The target was the tail assembly chaperone from a Caulobacteraceae bacterium.

Target sequence: MALTREQIKAKRGVRPRVPVEVPELGGTVYVARMTARERDDFEFMVTGGKVGMPTTPKNIRAKFCTLVCVKEDGTRMFEEDDAEWIGDLDTNVVQAIVDEGFRLNGIGVNALEDATKN

Starting antibody Fv, with heavy chain (HC) and light chain (LC) each numbered sequentially: VH: QVQLVQSGAEVKETGESLNISCKVSGNSSRYAWDSWVRQMPGNGLEWMGRIFPSRSITNYRPSFQGHVTISADKSTSTAYLQWRSLKASDTAMYYCARHELESLFSRNFPGWLAIWGQGTMVTVSS VL: EIVMTQSPLTLPVTPGAPASISCRSSQSLETPEVEISLDWYLQKPGQSPQLLIYLVSNRFSGVPDRFSGSGSGTDFTLKISRVEAEDVGVYYCMQSTYWPDFGQGTRLEIK

Structure prediction before any mutation:
Amino acid sequence: MALTREQIKAKRGVRPRVPVEVPELGGTVYVARMTARERDDFEFMVTGGKVGMPTTPKNIRAKFCTLVCVKEDGTRMFEEDDAEWIGDLDTNVVQAIVDEGFRLNGIGVNALEDATKN
Amino acid sequence: QVQLVQSGAEVKETGESLNISCKVSGNSSRYAWDSWVRQMPGNGLEWMGRIFPSRSITNYRPSFQGHVTISADKSTSTAYLQWRSLKASDTAMYYCARHELESLFSRNFPGWLAIWGQGTMVTVSS
Amino acid sequence: EIVMTQSPLTLPVTPGAPASISCRSSQSLETPEVEISLDWYLQKPGQSPQLLIYLVSNRFSGVPDRFSGSGSGTDFTLKISRVEAEDVGVYYCMQSTYWPDFGQGTRLEIK
Repeated sequence: MALTREQIKAKRGVRPRVPVEVPELGGTVYVARMTARERDDFEFMVTGGKVGMPTTPKNIRAKFCTLVCVKEDGTRMFEEDDAEWIGDLDTNVVQAIVDEGFRLNGIGVNALEDATKN
Repeated sequence: QVQLVQSGAEVKETGESLNISCKVSGNSSRYAWDSWVRQMPGNGLEWMGRIFPSRSITNYRPSFQGHVTISADKSTSTAYLQWRSLKASDTAMYYCARHELESLFSRNFPGWLAIWGQGTMVTVSS
Repeated sequence: EIVMTQSPLTLPVTPGAPASISCRSSQSLETPEVEISLDWYLQKPGQSPQLLIYLVSNRFSGVPDRFSGSGSGTDFTLKISRVEAEDVGVYYCMQSTYWPDFGQGTRLEIK
């Protein structure tokens, strides 16, 4: 059944999200598939942004967390500036979020192999 | 496990066009850059530019802008370095090198140019 | 645009002795947004370059712990605590905080 313009527009920001257990913090963080705009922001970040190329952005794992972490309702958990304090969290917490973000967003070697239909 | 295999040596004349290739084999990341590095005879290494194949984003050292074209074919996992008109000063060994981005997110990430091809010797007679 | 100056250009070393290679950039490689991207490569005779050290001080996978890197600002150093015959070749530093620039190379030789 063909979708209408209004049906498509009503789905803005609707995307899969998965709970990730982070016992170091005593709870759960939701990790989401990025929106198209967030994916563009990710790619801008990892291609060097405005500095030019090649570069390794400081605090890159924490910056990634700001793109993929959502509240239970699917809205963004963090703003860009929150990377500064996220980078001071337990490395296992940040890495758990990164690992799930890569899986859910089809990033990395294992995700490429899993997406064999391309 | 990722390997870069470059096309064979070339002997050309000034003014001819040339396209050399760098094929990626093995399990490779969706997000990676392929760089080209020149080594003129008896000289050191010189980074020429790179491509991010998933978005076809290219970046050139300004001195190479307009003289060479860097491109990629995602369907064949191959990067290219092209000249429309070779100069005698283009005589050099050309390497491709790859950086796989997800390594920056691992606990023990490697650096840039971590994976290198075997090189392609290009000889341009005047 | 950044001139990377290596010293010495030729380094003869007795087997088992330490070695040190200096790399100086024409401007600071420190920025608020980007890690200091200073790498070290070895090109053994007849081979492609291979990565040794990335981001100033991190050893690449499989690189022996006798290799170490350090530095900040404009001054960077590669050290080999005990040179072995397999270490012969040309060593290059490269900055990539900006458009990548290689140093001119340091040829390590065994006496």

Every structure and binding change described here came from a model's prediction, not from measurement.

Round 1 combined HC L101F with LC P32D, L55E and Y98M, and scored level with the starting design, which remained the incumbent. The larger HC F101 reached target F42 as well as V46, and LC E55 added a hydrogen bond to target T56. Losses elsewhere, including HC W33 against target V46, may have offset these gains.

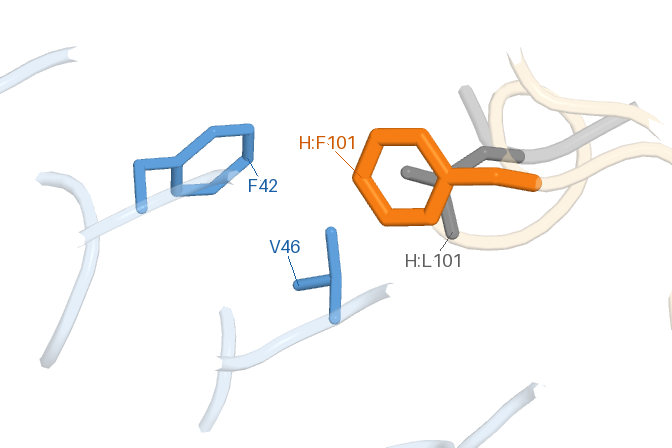
HC L101F beside target F42 and V46, with the old side chain in gray, the new one in orange and target residues in blue. Dashes in these pictures mark polar contacts in a single prediction; only those that persist from model to model count as bonds in the text.

Round 2 tried HC E102V with LC E33L, S96E and W99L, and was predicted to bind far worse. HC E102 had lain against target F102 and G108, while LC E33 had made a backbone hydrogen bond with target K58. The variant could not be placed reliably, so the damage could not be traced to one change.

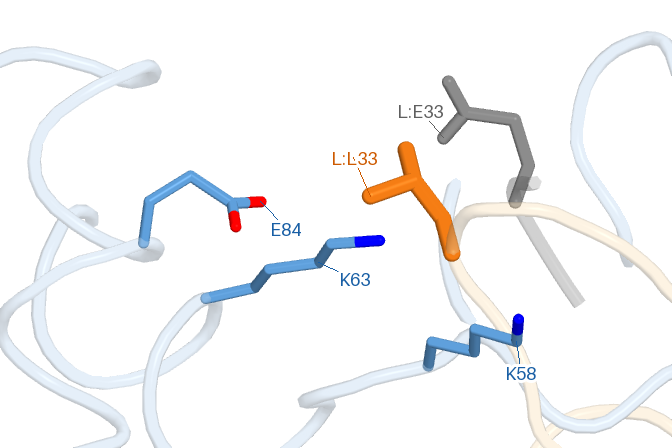
LC E33L, overlaid on the earlier design's pose, with target K58, K63 and E84.

In round 3, HC F105Y with LC P32V, V34S and E35Y scored far below the incumbent. HC F105 had nestled among target F42, I60, R61, F64, V98 and F102, a largely nonpolar pocket where a hydroxyl could be costly to bury. LC E35 had held target T56 and K58. With no dependable model of the new complex, either substitution was a plausible cause.

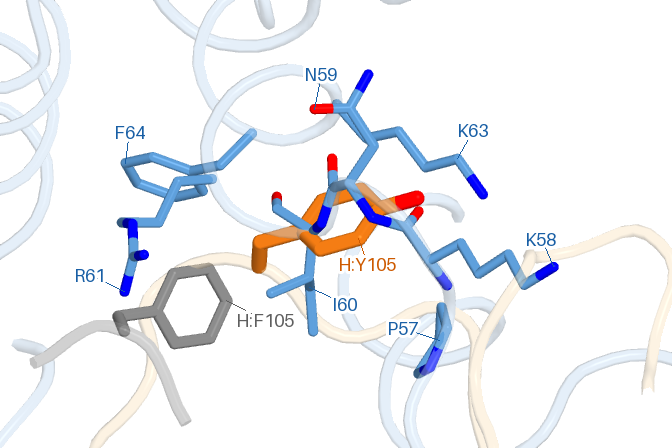
HC F105Y, overlaid on the earlier design's pose, with target P57 through R61, K63 and F64.

Round 4 introduced HC L101I, F105M and R107Q with LC P32W, and predicted binding fell sharply. The three HC changes lay in CDR-H3, which had contacted target V46, the nonpolar pocket and Q95. Flexible methionine may have filled that pocket less well than a flat ring, but the pose was too uncertain to tell.

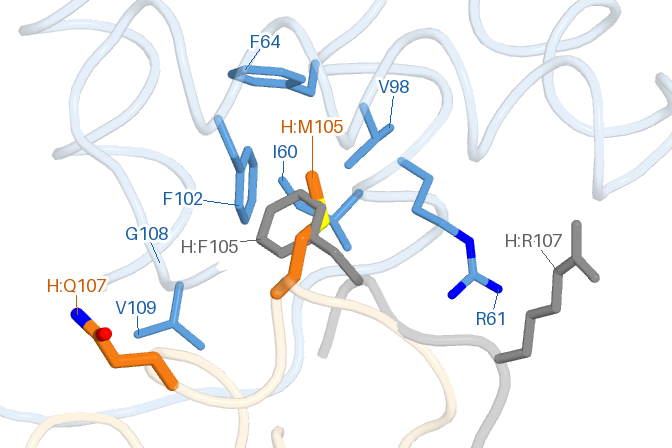
HC F105M and R107Q with target I60, R61, F64, V98, F102, G108 and V109.

Round 5 made HC R30I, W33I and T58I plus LC E35D, and scored below the incumbent. HC I30 lost the hydrogen bond to the target G106 backbone, and HC I33 no longer reached target V46 or T47. LC D35 kept its backbone bond with target T56 and formed a salt bridge with target K58, although LC T31 lost its own bond to that lysine. The new charge pair apparently did not make up for the losses.

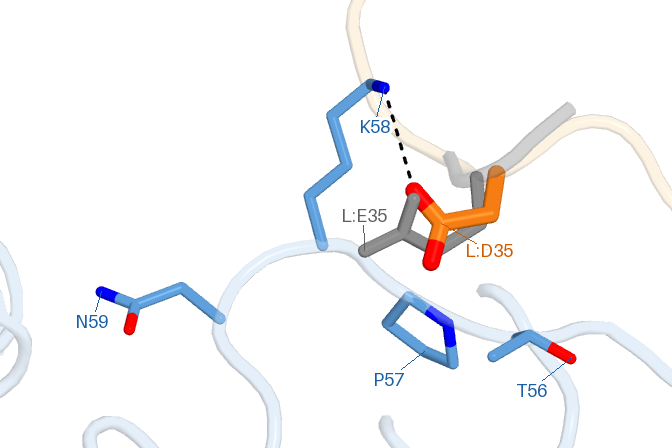
LC E35D with target T56, P57, K58 and N59.

Round 6 paired HC R55N with LC W99I and left predicted binding about the same. The asparagine gave up salt bridges to target D40 and E43, while LC I99 made firmer contact with target M53. Either the salt bridges contributed little or the added packing compensated for them.

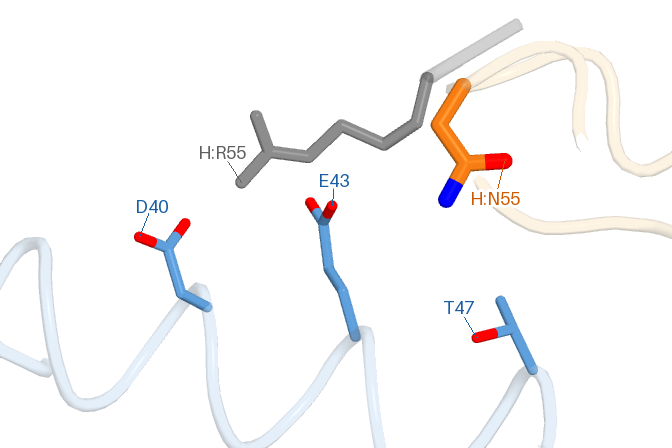
HC R55N with target D40, E43 and T47.

The round 7 variant, HC W33T with R55P, was predicted to bind worse. Neither new residue kept a steady hold on the target. Since round 6 had tolerated losing the arginine, suspicion fell on removing the tryptophan from target V46 and T47, though proline might also have distorted CDR-H2.

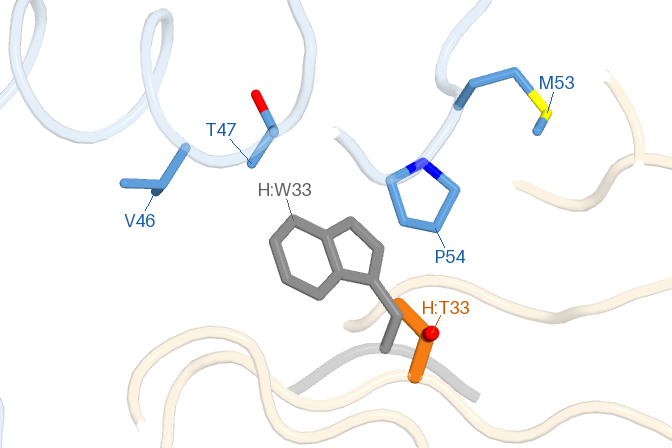
HC W33T with target V46, T47, M53 and P54.

Round 8 tested HC Y31L and LC V34Y, which scored on a par with the incumbent. The leucine still lay against target E43 and I107 but could not make the tyrosine's hydrogen bonds to target R39 and E43. LC Y34 spread beyond target T55 to T56 and P57, perhaps balancing that loss.

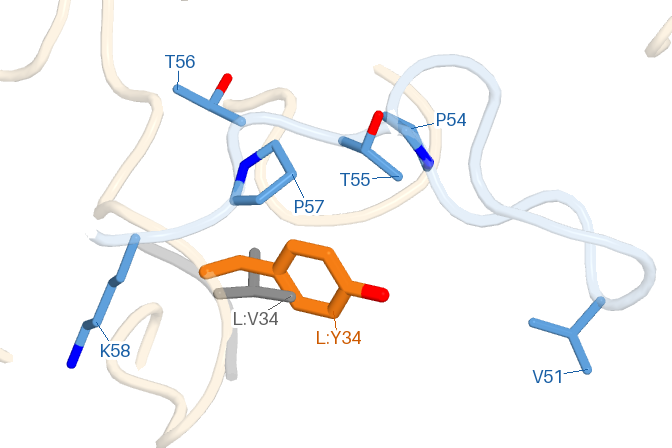
LC V34Y with target V51 and P54 through K58.

In round 9, HC W33I and R107G with LC E33D and W99Y lowered predicted binding. HC I33 touched target P54 instead of V46 and T47, HC G107 gave up target Q95, and LC Y99 found no lasting partner. LC D33 preserved the backbone bond with target K58. As in rounds 5 and 7, a smaller residue at HC 33 accompanied a decline.

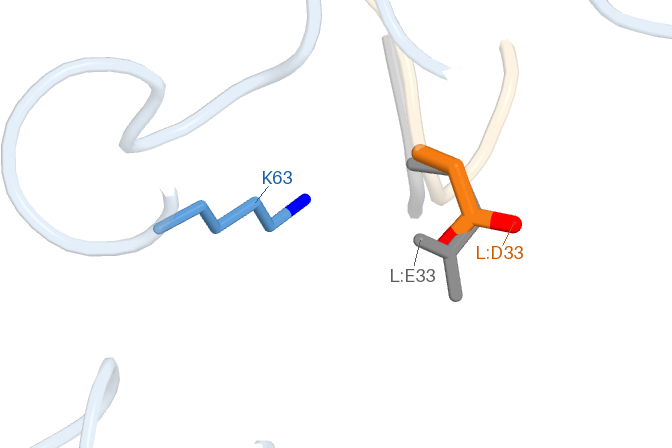
LC E33D with target K63.

Round 10 took HC R107G with LC P32E, and scored about even with the incumbent. The contact with target Q95 vanished again, and LC 32 only grazed target K58 before and after. This suggested that the arginine was dispensable and had not been the main problem in round 9.

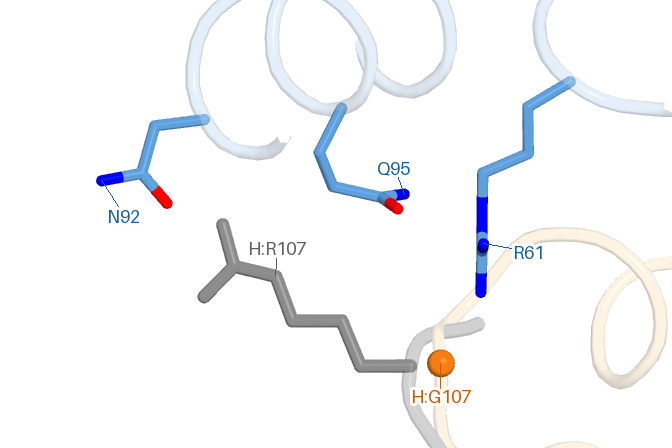
HC R107G with target R61, N92 and Q95.

Round 11 combined HC Y31E and N59L with LC T31N and S96Q, and was predicted to bind much worse. No reliable pose emerged. HC Y31 had rested on target E43 and I107, where leucine was tolerated, so a glutamate might have been repelled by target E43. The change at LC T31, which had bonded to target K58, could also have contributed.

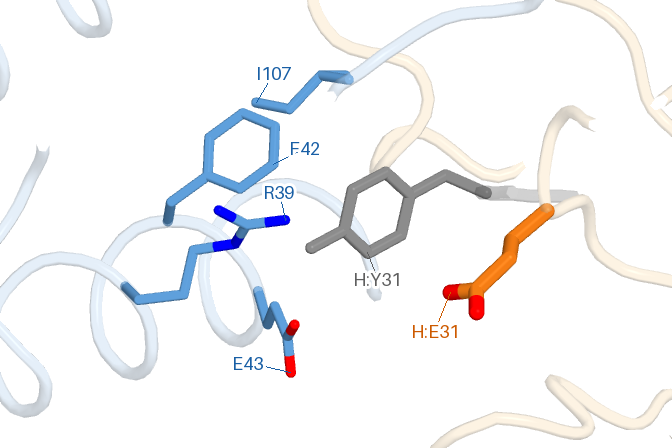
HC Y31E, overlaid on the earlier design's pose, with target R39, F42, E43 and I107.

Round 12 brought HC F52W and LC W99P, which scored above the incumbent and were carried forward. HC W52 kept the contact with target T47 using a larger ring. LC P99 settled against target M53, which the tryptophan had only brushed. HC H99 also gained target P54 and HC N27 gained target V109, while HC W33 shifted from target V46 and T47 to P54. A closer fit around the target's M53–P54 loop may have helped, but neither change was tested alone.

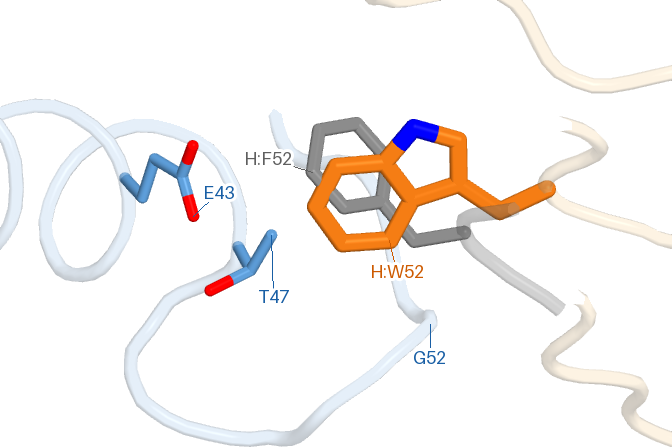
HC F52W with target E43, T47 and G52.

Round 13 applied HC R30N and LC E35F to the new incumbent and scored far below it. HC R30 had sat near the like-charged target R39, and LC E35 had bonded to the target T56 backbone while lying against K58. The variant had no trustworthy pose. As in round 3, an aromatic ring had replaced LC E35, hinting that bulk or lost charge there upset the fit to the target loop.

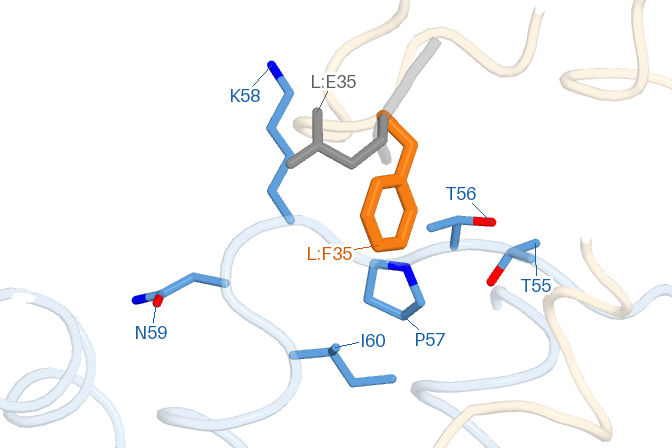
LC E35F, overlaid on the earlier design's pose, with target T55 through I60.

With HC W33L and LC P99F, round 14 was predicted to bind worse. HC L33 lost target P54, as did HC H99, and LC F99 only skimmed target M53. New contacts from HC F105 to target F42 and V46 seemed not to compensate for the looser hold on that loop.

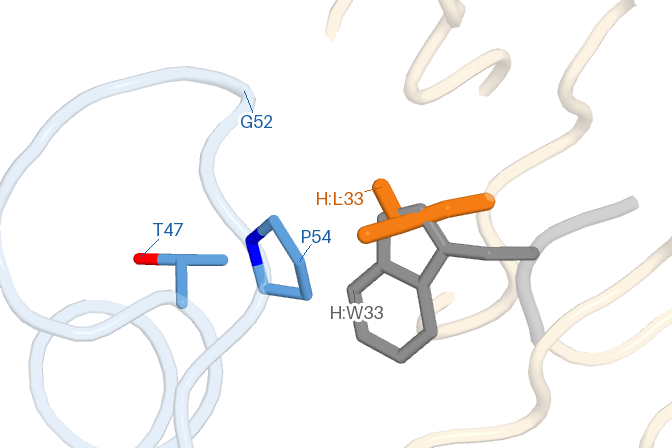
HC W33L with target T47, G52 and P54.

Round 15 combined HC R30N and R50N with LC V34T and L55Y; it was predicted to bind better and became the incumbent. Neutral HC N30 removed the like-charge pairing with target R39, hydrogen-bonded to the target G106 and G108 backbone, and packed against target I107. LC Y55 added a hydrogen bond to target T56, which LC T34 also touched. HC N50 largely withdrew from target M53 and P54, and LC P99 lost M53, but HC W47 and W112 took up that methionine. No single change could be credited, though the presence of HC R30N here pointed to LC E35F as the likelier problem in round 13.

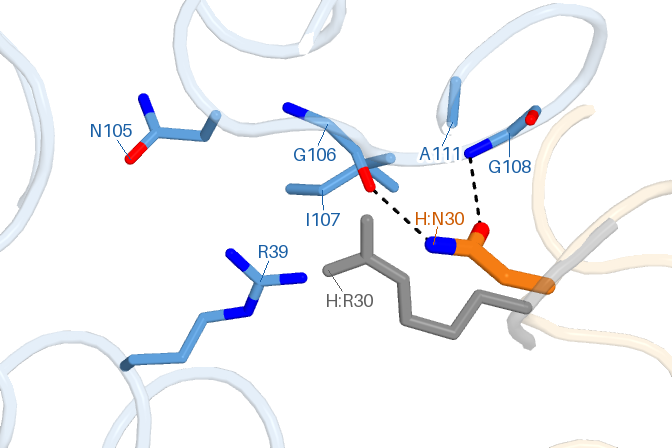
HC R30N with target R39, N105 through G108, and A111.

Round 16 tried HC N30R and W112P with LC T34V and Y55L, and scored below the incumbent. HC R30 restored the like-charge pairing and lost the target backbone bonds, LC L55 lost the hydrogen bond to target T56, and HC P112 left target M53 and P54. Because three reversions came with the loss of a tryptophan, their separate costs remained unknown.

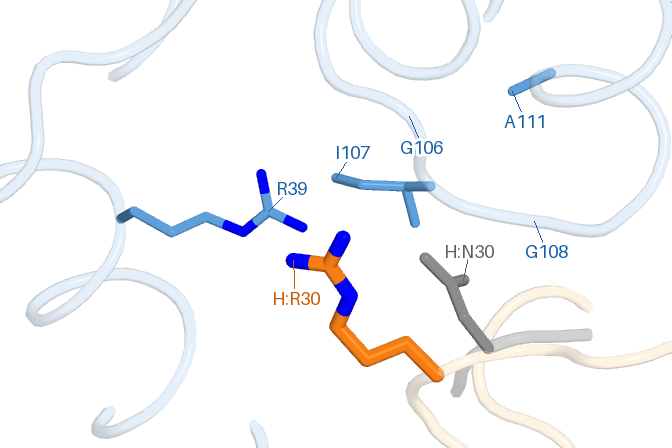
HC N30R with target R39, G106, I107, G108 and A111.

The best design was that of round 15, carrying HC R30N, R50N and F52W with LC V34T, L55Y and W99P. It was predicted to bind far better than the start, with a confidently modelled interface.

Final sequence: VH: QVQLVQSGAEVKETGESLNISCKVSGNSSNYAWDSWVRQMPGNGLEWMGNIWPSRSITNYRPSFQGHVTISADKSTSTAYLQWRSLKASDTAMYYCARHELESLFSRNFPGWLAIWGQGTMVTVSS VL: EIVMTQSPLTLPVTPGAPASISCRSSQSLETPETEISLDWYLQKPGQSPQLLIYYVSNRFSGVPDRFSGSGSGTDFTLKISRVEAEDVGVYYCMQSTYPPDFGQGTRLEIK

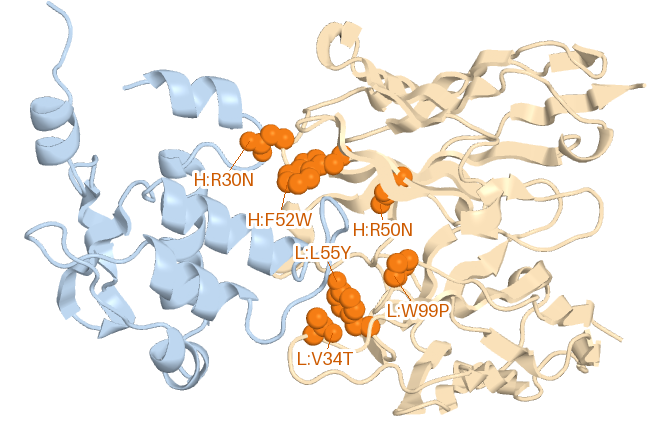
The final complex, with the target in pale blue, the binder in pale orange and side chains that differ from the start as orange spheres.

Overall, the predictions favored phenylalanine at HC 105, in the pocket formed by target I60, R61, F64, V98 and F102. They also favored broad nonpolar coverage of target T47, M53 and P54, supplied by tryptophans at HC 33, 47, 52 and 112. The exposed backbone of target G106 and G108 suited a neutral hydrogen-bonding residue such as HC N30, and target I107 suited tyrosine or leucine at HC 31. Along target T56 to K58, the preferred design kept the backbone bonds from LC 31, 33 and 35, an acidic side chain at LC 35 and a hydrogen-bonding tyrosine at LC 55. HC R55 and R107 appeared more replaceable.

The predictions argued against shrinking HC W33, replacing HC F105, putting an aromatic ring at LC 35 or placing an acid at HC 31 beside target E43. Each of these was seen only alongside other changes, so they remained cautions rather than isolated effects.